Mutating a minibinder against a bacterial DUF7793 domain-containing protein

The target is a bacterial DUF7793 domain-containing protein: MKTESDTPFVHFLLRDGLLIATYKKGLKVNLAIARQIVQSRLDFMEFKPVATLIRSEGHMTIDKKARDFFASPEGTWGLIAAAMVPCNPFDWALGSFFLHVRKPPMPTRVFSHEDSAIKWLCKFVNEKK

The starting minibinder is: MNEAIGEEEVEELSPDYSREEARKFYKYLKRLRKKIKDEEGEEAEFQKRAVKIVLRALKELLQ

Co-folded model of the target and the binder:
């Protein structure tokens, strides 16, 4: 089973039972790209459920249709839980607002520090067993 | 030290958000600021700083 994959939009790393998804610098994510990102995740994970740490290399935007898709049942399929770790205060605040406006169908949170996100995500890895 | 980070992040505010969406964001952050004002710890201090920086940028944008 592969533990790492680099795609045009997202780098995937599987480590300690967690999927670490790192979005490439400067992405402008529309609905078509969002669908490709989700499909790439599903392909990499071989459709297995996973708790995911989401981070970014910065300077990315996600339009409204893409945001709605990522929060939808289809866009979250196979995610046990998701933790977002923004790279700056603005993206943290924006992520917090978007989660307030549209809640995904499974546990999803925004963290300021990766360590806190990993601790939270690990609760779902143990429950999976 | 903390002051330098805010200027570059402010410049990314405007391109992809409607004025009405920015107003909703501003109102949300004002409520969040009140909710977290008495919280303590490293995470809380980060959140308070982030809310302060972004509220200032949104106020300038919405004027």
């Amino acid at each position: 089973m592969k533990t790492e994959s680099d795609t045009p939009f997202v780098h995937f790393l599987l480590r300690d039972g967690l999927l670490i998804a790192t979005y490439k610098k400067g992405l402008k994510v529309n609905l078509a790209i969002a669908r490709q990102i989700v499909q790439s995740r599903l392909d990499f994970m071989e459709f297995k459920p996973v708790a995911t740490l989401i981070r970014s290399e910065g300077h990315m935007t996600i339009d409204k249709k893409a945001r709605d898709f990522f929060a939808s049942p289809e866009g979250t399929w196979g995610l046990i839980a998701a933790a977002m770790v923004p790279c700056n205060p603005f993206d943290w605040a924006l992520g917090s607002f978007f989660l307030h406006v549209r809640k995904p169908p499974m546990p999803t949170r925004v963290f300021s520090h990766e360590d806190s996100a990993i601790k939270w995500l690990c609760k779902f890895v143990n429950e999976k067993k | 030290m903390n002051e330098a980070i805010g200027e570059e992040e402010v410049e990314e505010l405007s391109p992809d958000y409607s004025r009405e969406e920015a107003r909703k964001f501003y109102k949300y952050l004002k409520r969040l600021r009140k909710k977290i004002k008495d919280e303590e710890g490293e995470e809380a201090e980060f959140q308070k700083r982030a809310v302060k920086i972004v509220l200032r940028a949104l106020k300038e944008l919405l004027q």

All structures and binding effects here are model predictions, and none is an experimental measurement.

1. Is complex formation favoured or disfavoured by the binder mutation Phe25His? Strongly disfavoured, the model predicts. In helix 2, Phe25 lies against the target's Ala93, Leu94 and Phe97. With histidine, the binder docks differently and this position reaches only the target's Pro89. A polar ring probably suits that hydrophobic patch poorly.

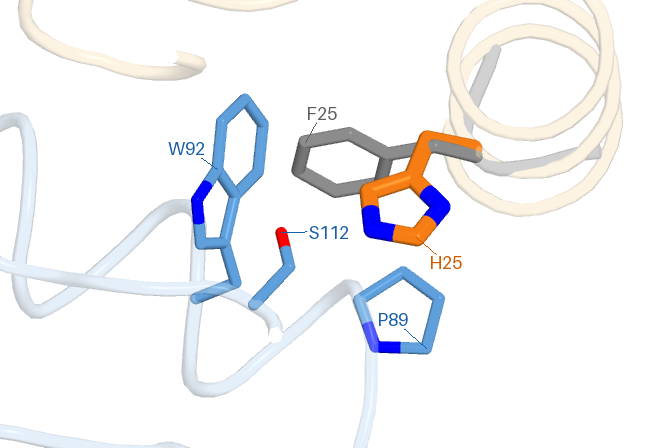
Phe25His with the target's Pro89, Trp92 and Ser112, the old binder overlaid on the new pose; close-ups show old side chains in gray, new ones in orange and target residues in blue. These views use one predicted model apiece and draw its polar contacts as dashes; only those that persist from model to model count as bonds in the text.

2. True or false: Gln47Trp would outperform the starting design in binding. False, it is predicted to do far worse. Gln47, in helix 3, rests against the target's Trp92. With tryptophan there, the model cannot place the binder reliably, perhaps because the bulky ring has no room.

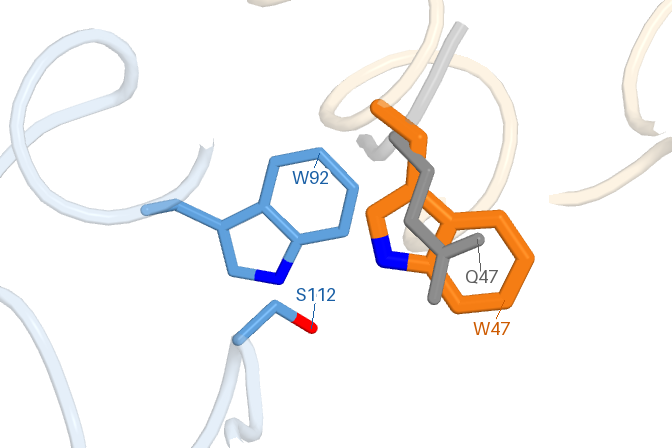
Gln47Trp with the target's Trp92 and Ser112.

3. Would Leu29Phe make a stronger or a weaker candidate? Much weaker, by prediction. Leu29, in helix 2, touches the target's Ala93, and the phenylalanine variant finds no dependable docking arrangement. The spot may be too tight for a rigid ring.

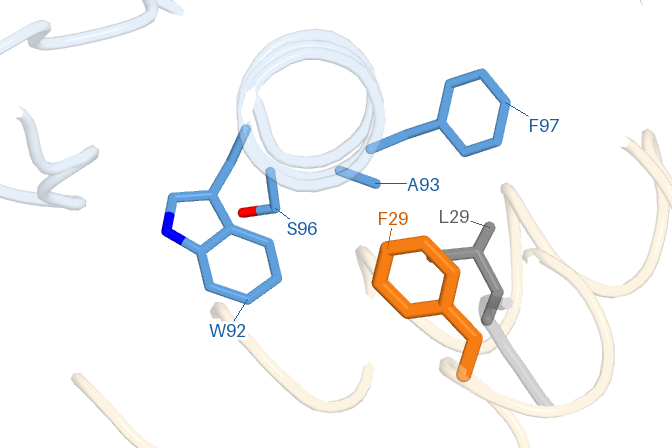
Leu29Phe with the target's Trp92, Ala93, Ser96 and Phe97.

4. Does Lys24Arg favour or disfavour the complex? Neither; predicted binding is about the same. The binder moves somewhat, but arginine leans on the target's Phe97 from helix 2 just as lysine does, so either long side chain seems to serve. The starting design stays.

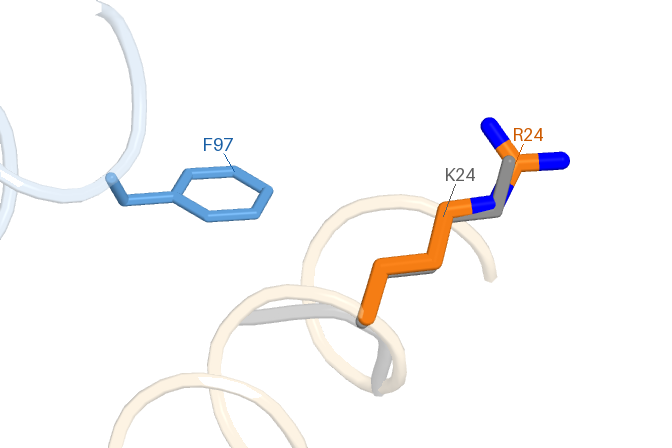
Lys24Arg with the target's Phe97.

5. True or false: Leu13Ile would bind better than the starting design. False, the two roughly tie in the model. Leu13, in helix 1, touches the target's Phe90, whereas isoleucine makes no consistent contact as the binder repositions. That leucine contact appears dispensable at this stage.

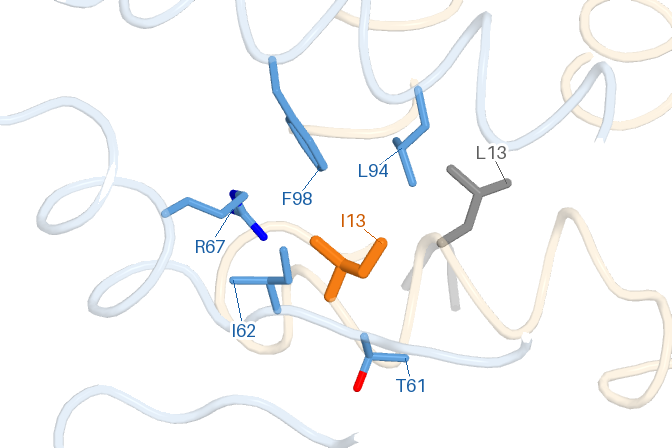
Leu13Ile with the target's Thr61, Ile62, Arg67, Leu94 and Phe98, the old binder overlaid on the new pose.

6. Is Glu9Trp/Phe46Leu a stronger or a weaker candidate? Weaker, the prediction says. In helix 1, tryptophan turns Glu9's faint contact with the target's Phe90 into a fuller one. In helix 3, Phe46 covers the target's Pro89, Trp92 and Ser112, while leucine keeps only Ser112 and adds His113 as the binder slides. Losing the aromatic cover may be the cost, though neither mutation is tested alone.

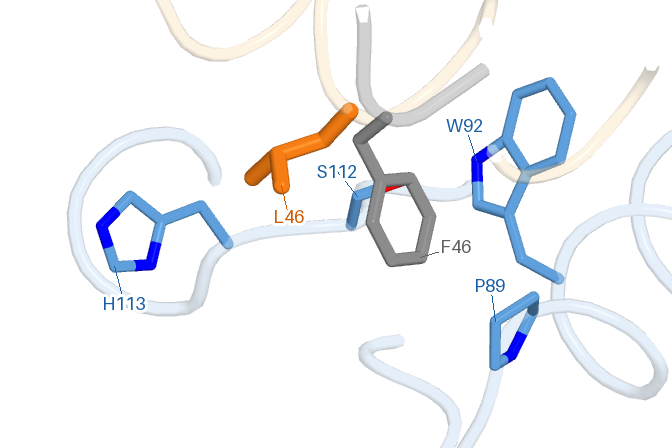
Phe46Leu with the target's Pro89, Trp92, Ser112 and His113.

7. Is complex formation favoured or disfavoured by Glu43Asn/Gln47Ser? Disfavoured, in the model. Glu43, in helix 3, hydrogen-bonds to the target's Ser112, including its backbone. Asparagine bonds to Ser112 and neighbouring His113 but loses the backbone bond, while Ser47 still touches the target's Trp92. The binder shifts, and the shorter side chains may fit less snugly, but their effects cannot be separated.

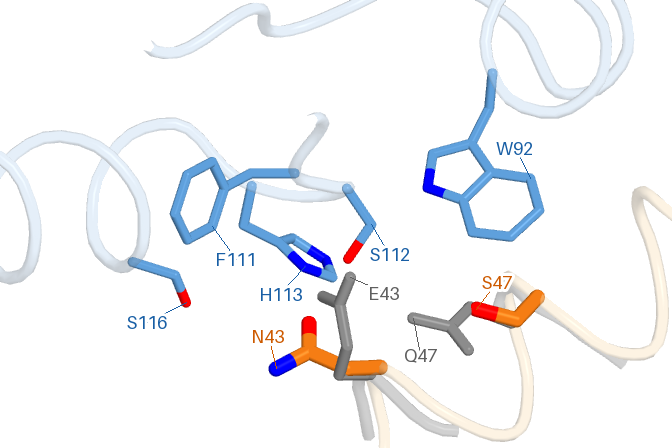
Glu43Asn/Gln47Ser with the target's Trp92, Phe111, Ser112, His113 and Ser116.

8. True or false: Ala50Gly would outperform the starting design. True, it is predicted to bind better, and it becomes the best design so far. Ala50, in helix 3, presses against the target's Pro89 and Trp92; glycine only grazes Pro89, Phe90 and Ala93. As the binder resettles, its Phe46 reaches the target's Asn88, and its Gln47 takes over from Glu43 in hydrogen-bonding to the target's Ser112. Glycine usually destabilizes a helix, but removing the methyl group plausibly lets this one seat better.

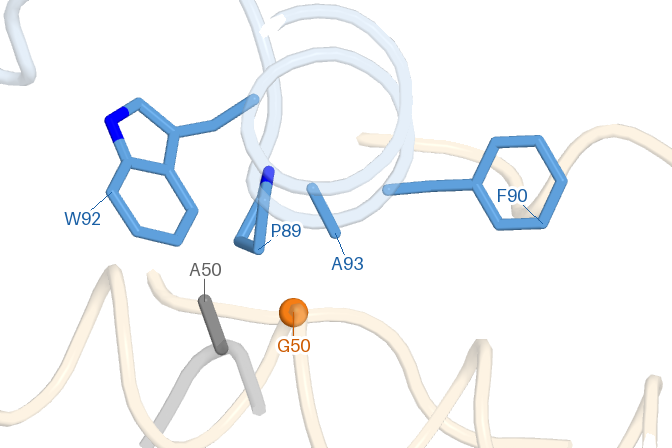
Ala50Gly with the target's Pro89, Phe90, Trp92 and Ala93.

9. Would adding Phe46Tyr give a stronger or a weaker candidate? Much weaker, according to the model. Tyrosine keeps phenylalanine's contacts with the target's Asn88, Pro89, Trp92 and Ser112 and adds a hydrogen bond to the Asn88 backbone. Elsewhere, the binder's Lys24 leaves the target's Phe97. These small changes do not explain so large a drop.

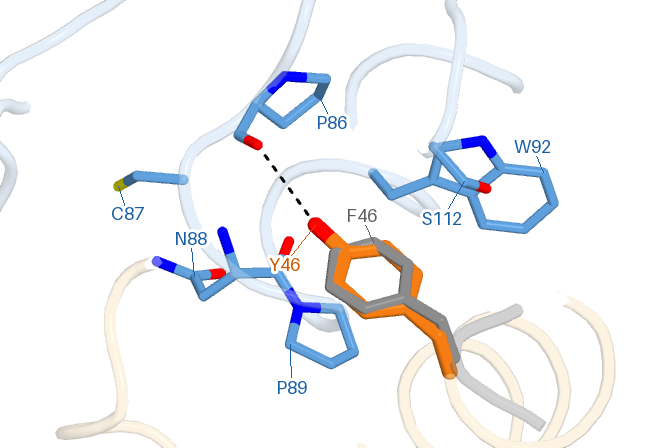
Phe46Tyr with the target's Pro86, Cys87, Asn88, Pro89, Trp92 and Ser112.

10. Does Asp16Met/Phe25Leu favour or disfavour the complex? It favours it in the prediction, and both mutations join Gly50 in the best design so far. In helix 1, Asp16 has a salt bridge to the target's Arg67 and a hydrogen bond to the backbone of its Lys64. Methionine instead lies against the target's Thr61 and bonds to Arg67 through its own backbone. Leu25 keeps only the target's Phe97, but the binder's Val54 and Glu9 now meet the target's Leu94 and Phe90, respectively. Better nonpolar packing may explain the gain, which belongs to the pair.

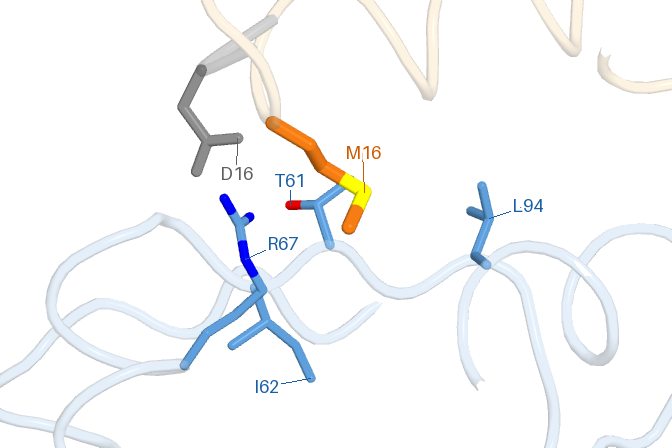
Asp16Met with the target's Thr61, Ile62, Arg67 and Leu94, the old binder overlaid on the new pose.

11. True or false: Pro15Glu would beat the best design so far. True, predicted binding improves, and the mutation is kept. Pro15, in helix 1, has no lasting contact, whereas glutamate forms a salt bridge with the target's Lys28. The binder's Glu8 also gains a hydrogen bond to the target's His59, and its Glu12 meets the target's Thr61. Charge pairing likely helps, and removing proline may steady the helix.

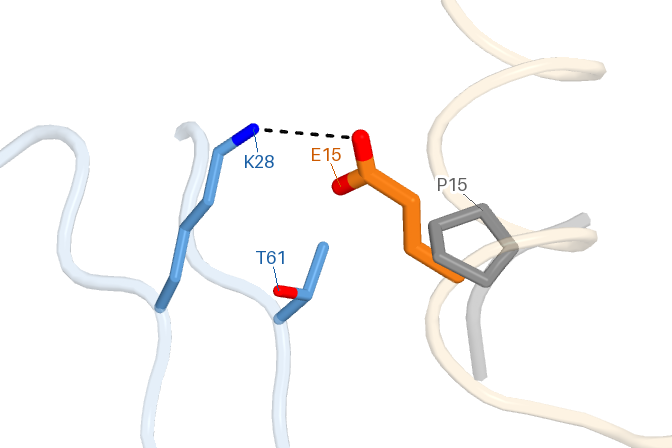
Pro15Glu with the target's Lys28 and Thr61.

12. Is Tyr28Asn/Gly50Asn a stronger or a weaker candidate? Far weaker, the model suggests. Tyr28, in helix 2, hydrogen-bonds to the target's Ser96 and lies against its Phe97 and His100, while Gly50 skims the target surface. With two asparagines, the binder's placement becomes uncertain. Losing the ring, crowding position 50, or both could be responsible.

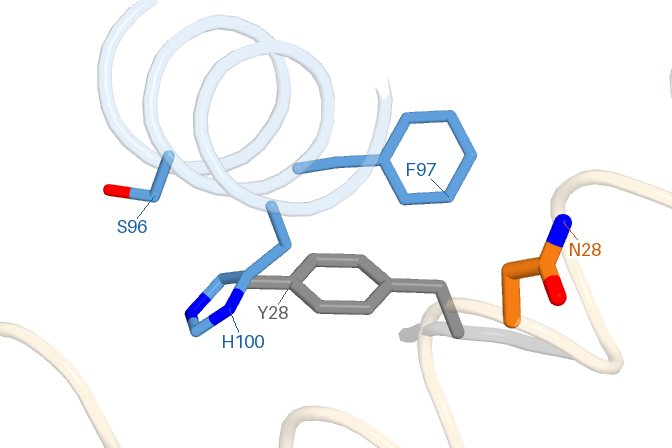
Tyr28Asn with the target's Ser96, Phe97 and His100.

13. Is the complex favoured or disfavoured by Phe46Tyr, now alongside Glu15, Met16 and Leu25? Neither; predicted binding hardly changes, and Phe46 stays. Tyrosine again keeps the ring's contacts and hydrogen-bonds to the backbone of the target's Asn88. The contrast with design 9 suggests that its effect depends on the rest of the binder, though the extra bond brings no gain in either.

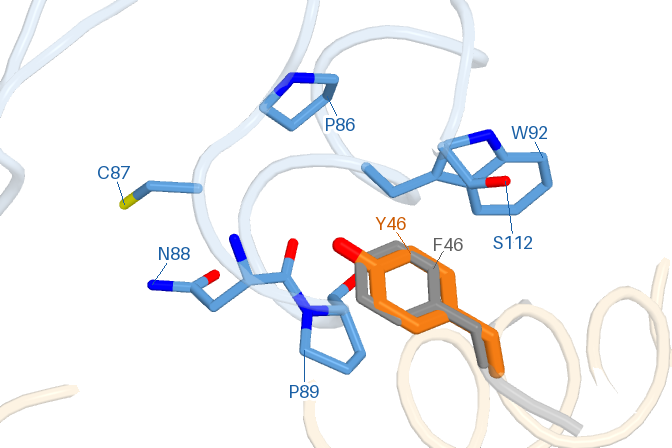
Phe46Tyr with the target's Pro86, Cys87, Asn88, Pro89, Trp92 and Ser112.

14. True or false: Glu9Asn would outperform the best design so far. False, the model has them about level. Both side chains touch the target's Phe90, so the contact seems to need neither glutamate's charge nor its length.

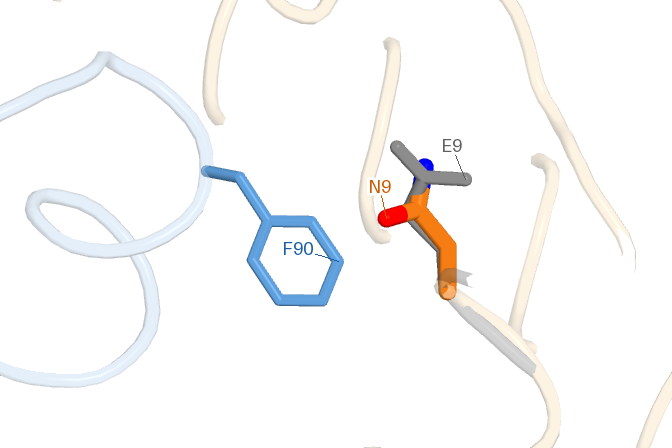
Glu9Asn with the target's Phe90.

15. Would Glu9Phe/Leu29His be a stronger or a weaker candidate? Weaker, by prediction. Phe9 keeps the contact with the target's Phe90. Leu29 now only brushes the target's Ala93, while histidine sits against it and hydrogen-bonds to its backbone. The binder's Glu8 loses its bond to the target's His59. A ring at position 29 may again fit poorly, as in design 3, but Phe9 could also contribute.

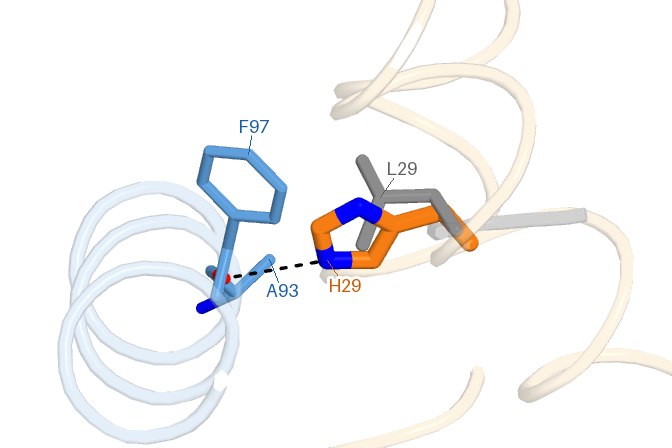
Leu29His with the target's Ala93 and Phe97.

16. Does Val54Thr favour or disfavour the complex? Neither; the computed outcome is about the same, and Val54 stays. In helix 3, valine touches the target's Phe90 and Leu94. Threonine keeps only Phe90, and the binder's Leu13 also leaves Leu94. Threonine's valine-like shape may be enough here.

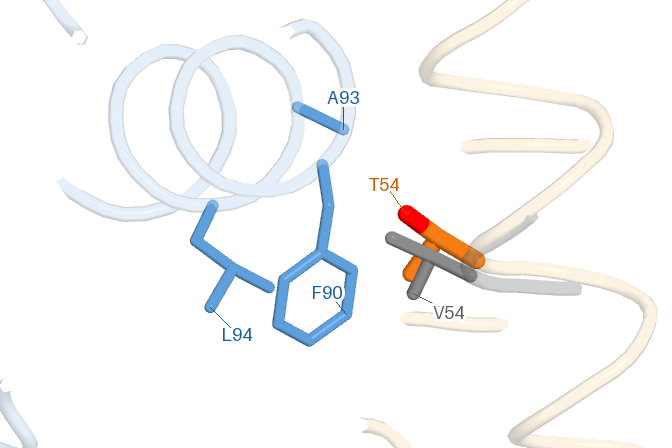
Val54Thr with the target's Phe90, Ala93 and Leu94.

17. True or false: Gly50Met would bind better than the best design so far. False, it is expected to do far worse. Methionine presses against the target's Pro89 and Trp92, where glycine hardly makes contact. Despite new contacts near the binder's N-terminus, its Met16, Lys24 and Glu43 lose interactions with the target's Arg67, Phe97 and Ser112, respectively. The long side chain probably acts as a wedge, in keeping with glycine's advantage over alanine.

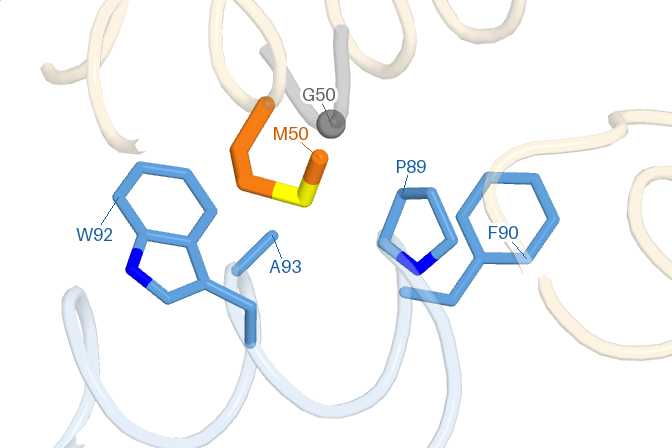
Gly50Met with the target's Pro89, Phe90, Trp92 and Ala93.

18. Is Lys24Glu a stronger or a weaker candidate? Neither; it is modelled as roughly equivalent, and Lys24 stays. Glutamate touches the target's Phe97, as lysine and arginine do. Since reversing the charge matters so little, the contact probably relies on the side chain's carbon stem.

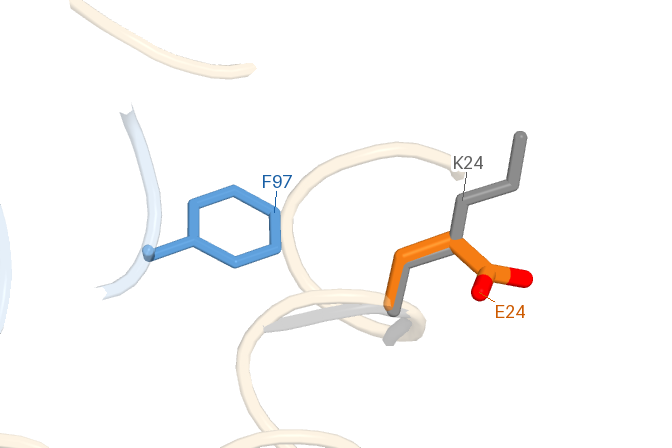
Lys24Glu with the target's Phe97.

19. Is complex formation favoured or disfavoured by Tyr17Ile/Leu25Trp? Strongly disfavoured, the model predicts. Tyr17, in the loop after helix 1, lies against the target's Arg67 and Phe97; isoleucine just grazes Arg67. Trp25 adds the target's Leu94 to leucine's contact with Phe97, but the binder's Glu8 and Tyr28 lose hydrogen bonds to the target's His59 and Ser96 backbone, respectively. The lost tyrosine ring or tryptophan's bulk could each be the cause.

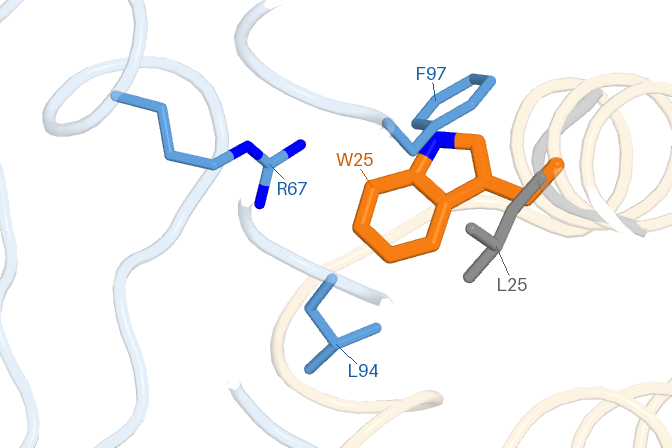
Leu25Trp with the target's Arg67, Leu94 and Phe97.

The best overall is design 11, carrying Pro15Glu/Asp16Met/Phe25Leu/Ala50Gly. It is predicted to bind far better than the starting design, with a confidently modelled interface.

Its sequence is: MNEAIGEEEVEELSEMYSREEARKLYKYLKRLRKKIKDEEGEEAEFQKRGVKIVLRALKELLQ

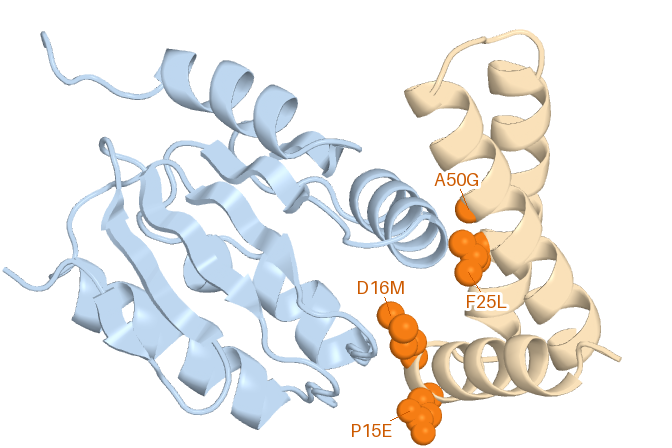
The whole final complex, with the target in pale blue, the binder in pale orange and side chains that differ from the start as orange spheres.

So what does this target want? The predictions favour a binder that covers its hydrophobic stretch from Pro89 to Phe97 without crowding it. Helix 3 does best with glycine at position 50 and with Phe46 over the target's Pro89 and Trp92. In helix 2, the favoured design has a hydrophobic side chain at 25 against the target's Phe97, and Tyr28 offering both a ring and hydrogen bonds to the target's Ser96. Tyr17 spans the target's Arg67 and Phe97, though neither tyrosine is tested alone.

Around this core, the predictions favour glutamate at binder position 15, opposite the target's Lys28, and Met16 by the target's Thr61 when paired with Leu25. Binder positions 9, 13, 24 and 54 tolerate the modest single swaps tried. The model argues against bulk at 47 and 50, rings at 29 and histidine at 25. An extra hydrogen bond, as with Tyr46, is no guarantee of better predicted binding.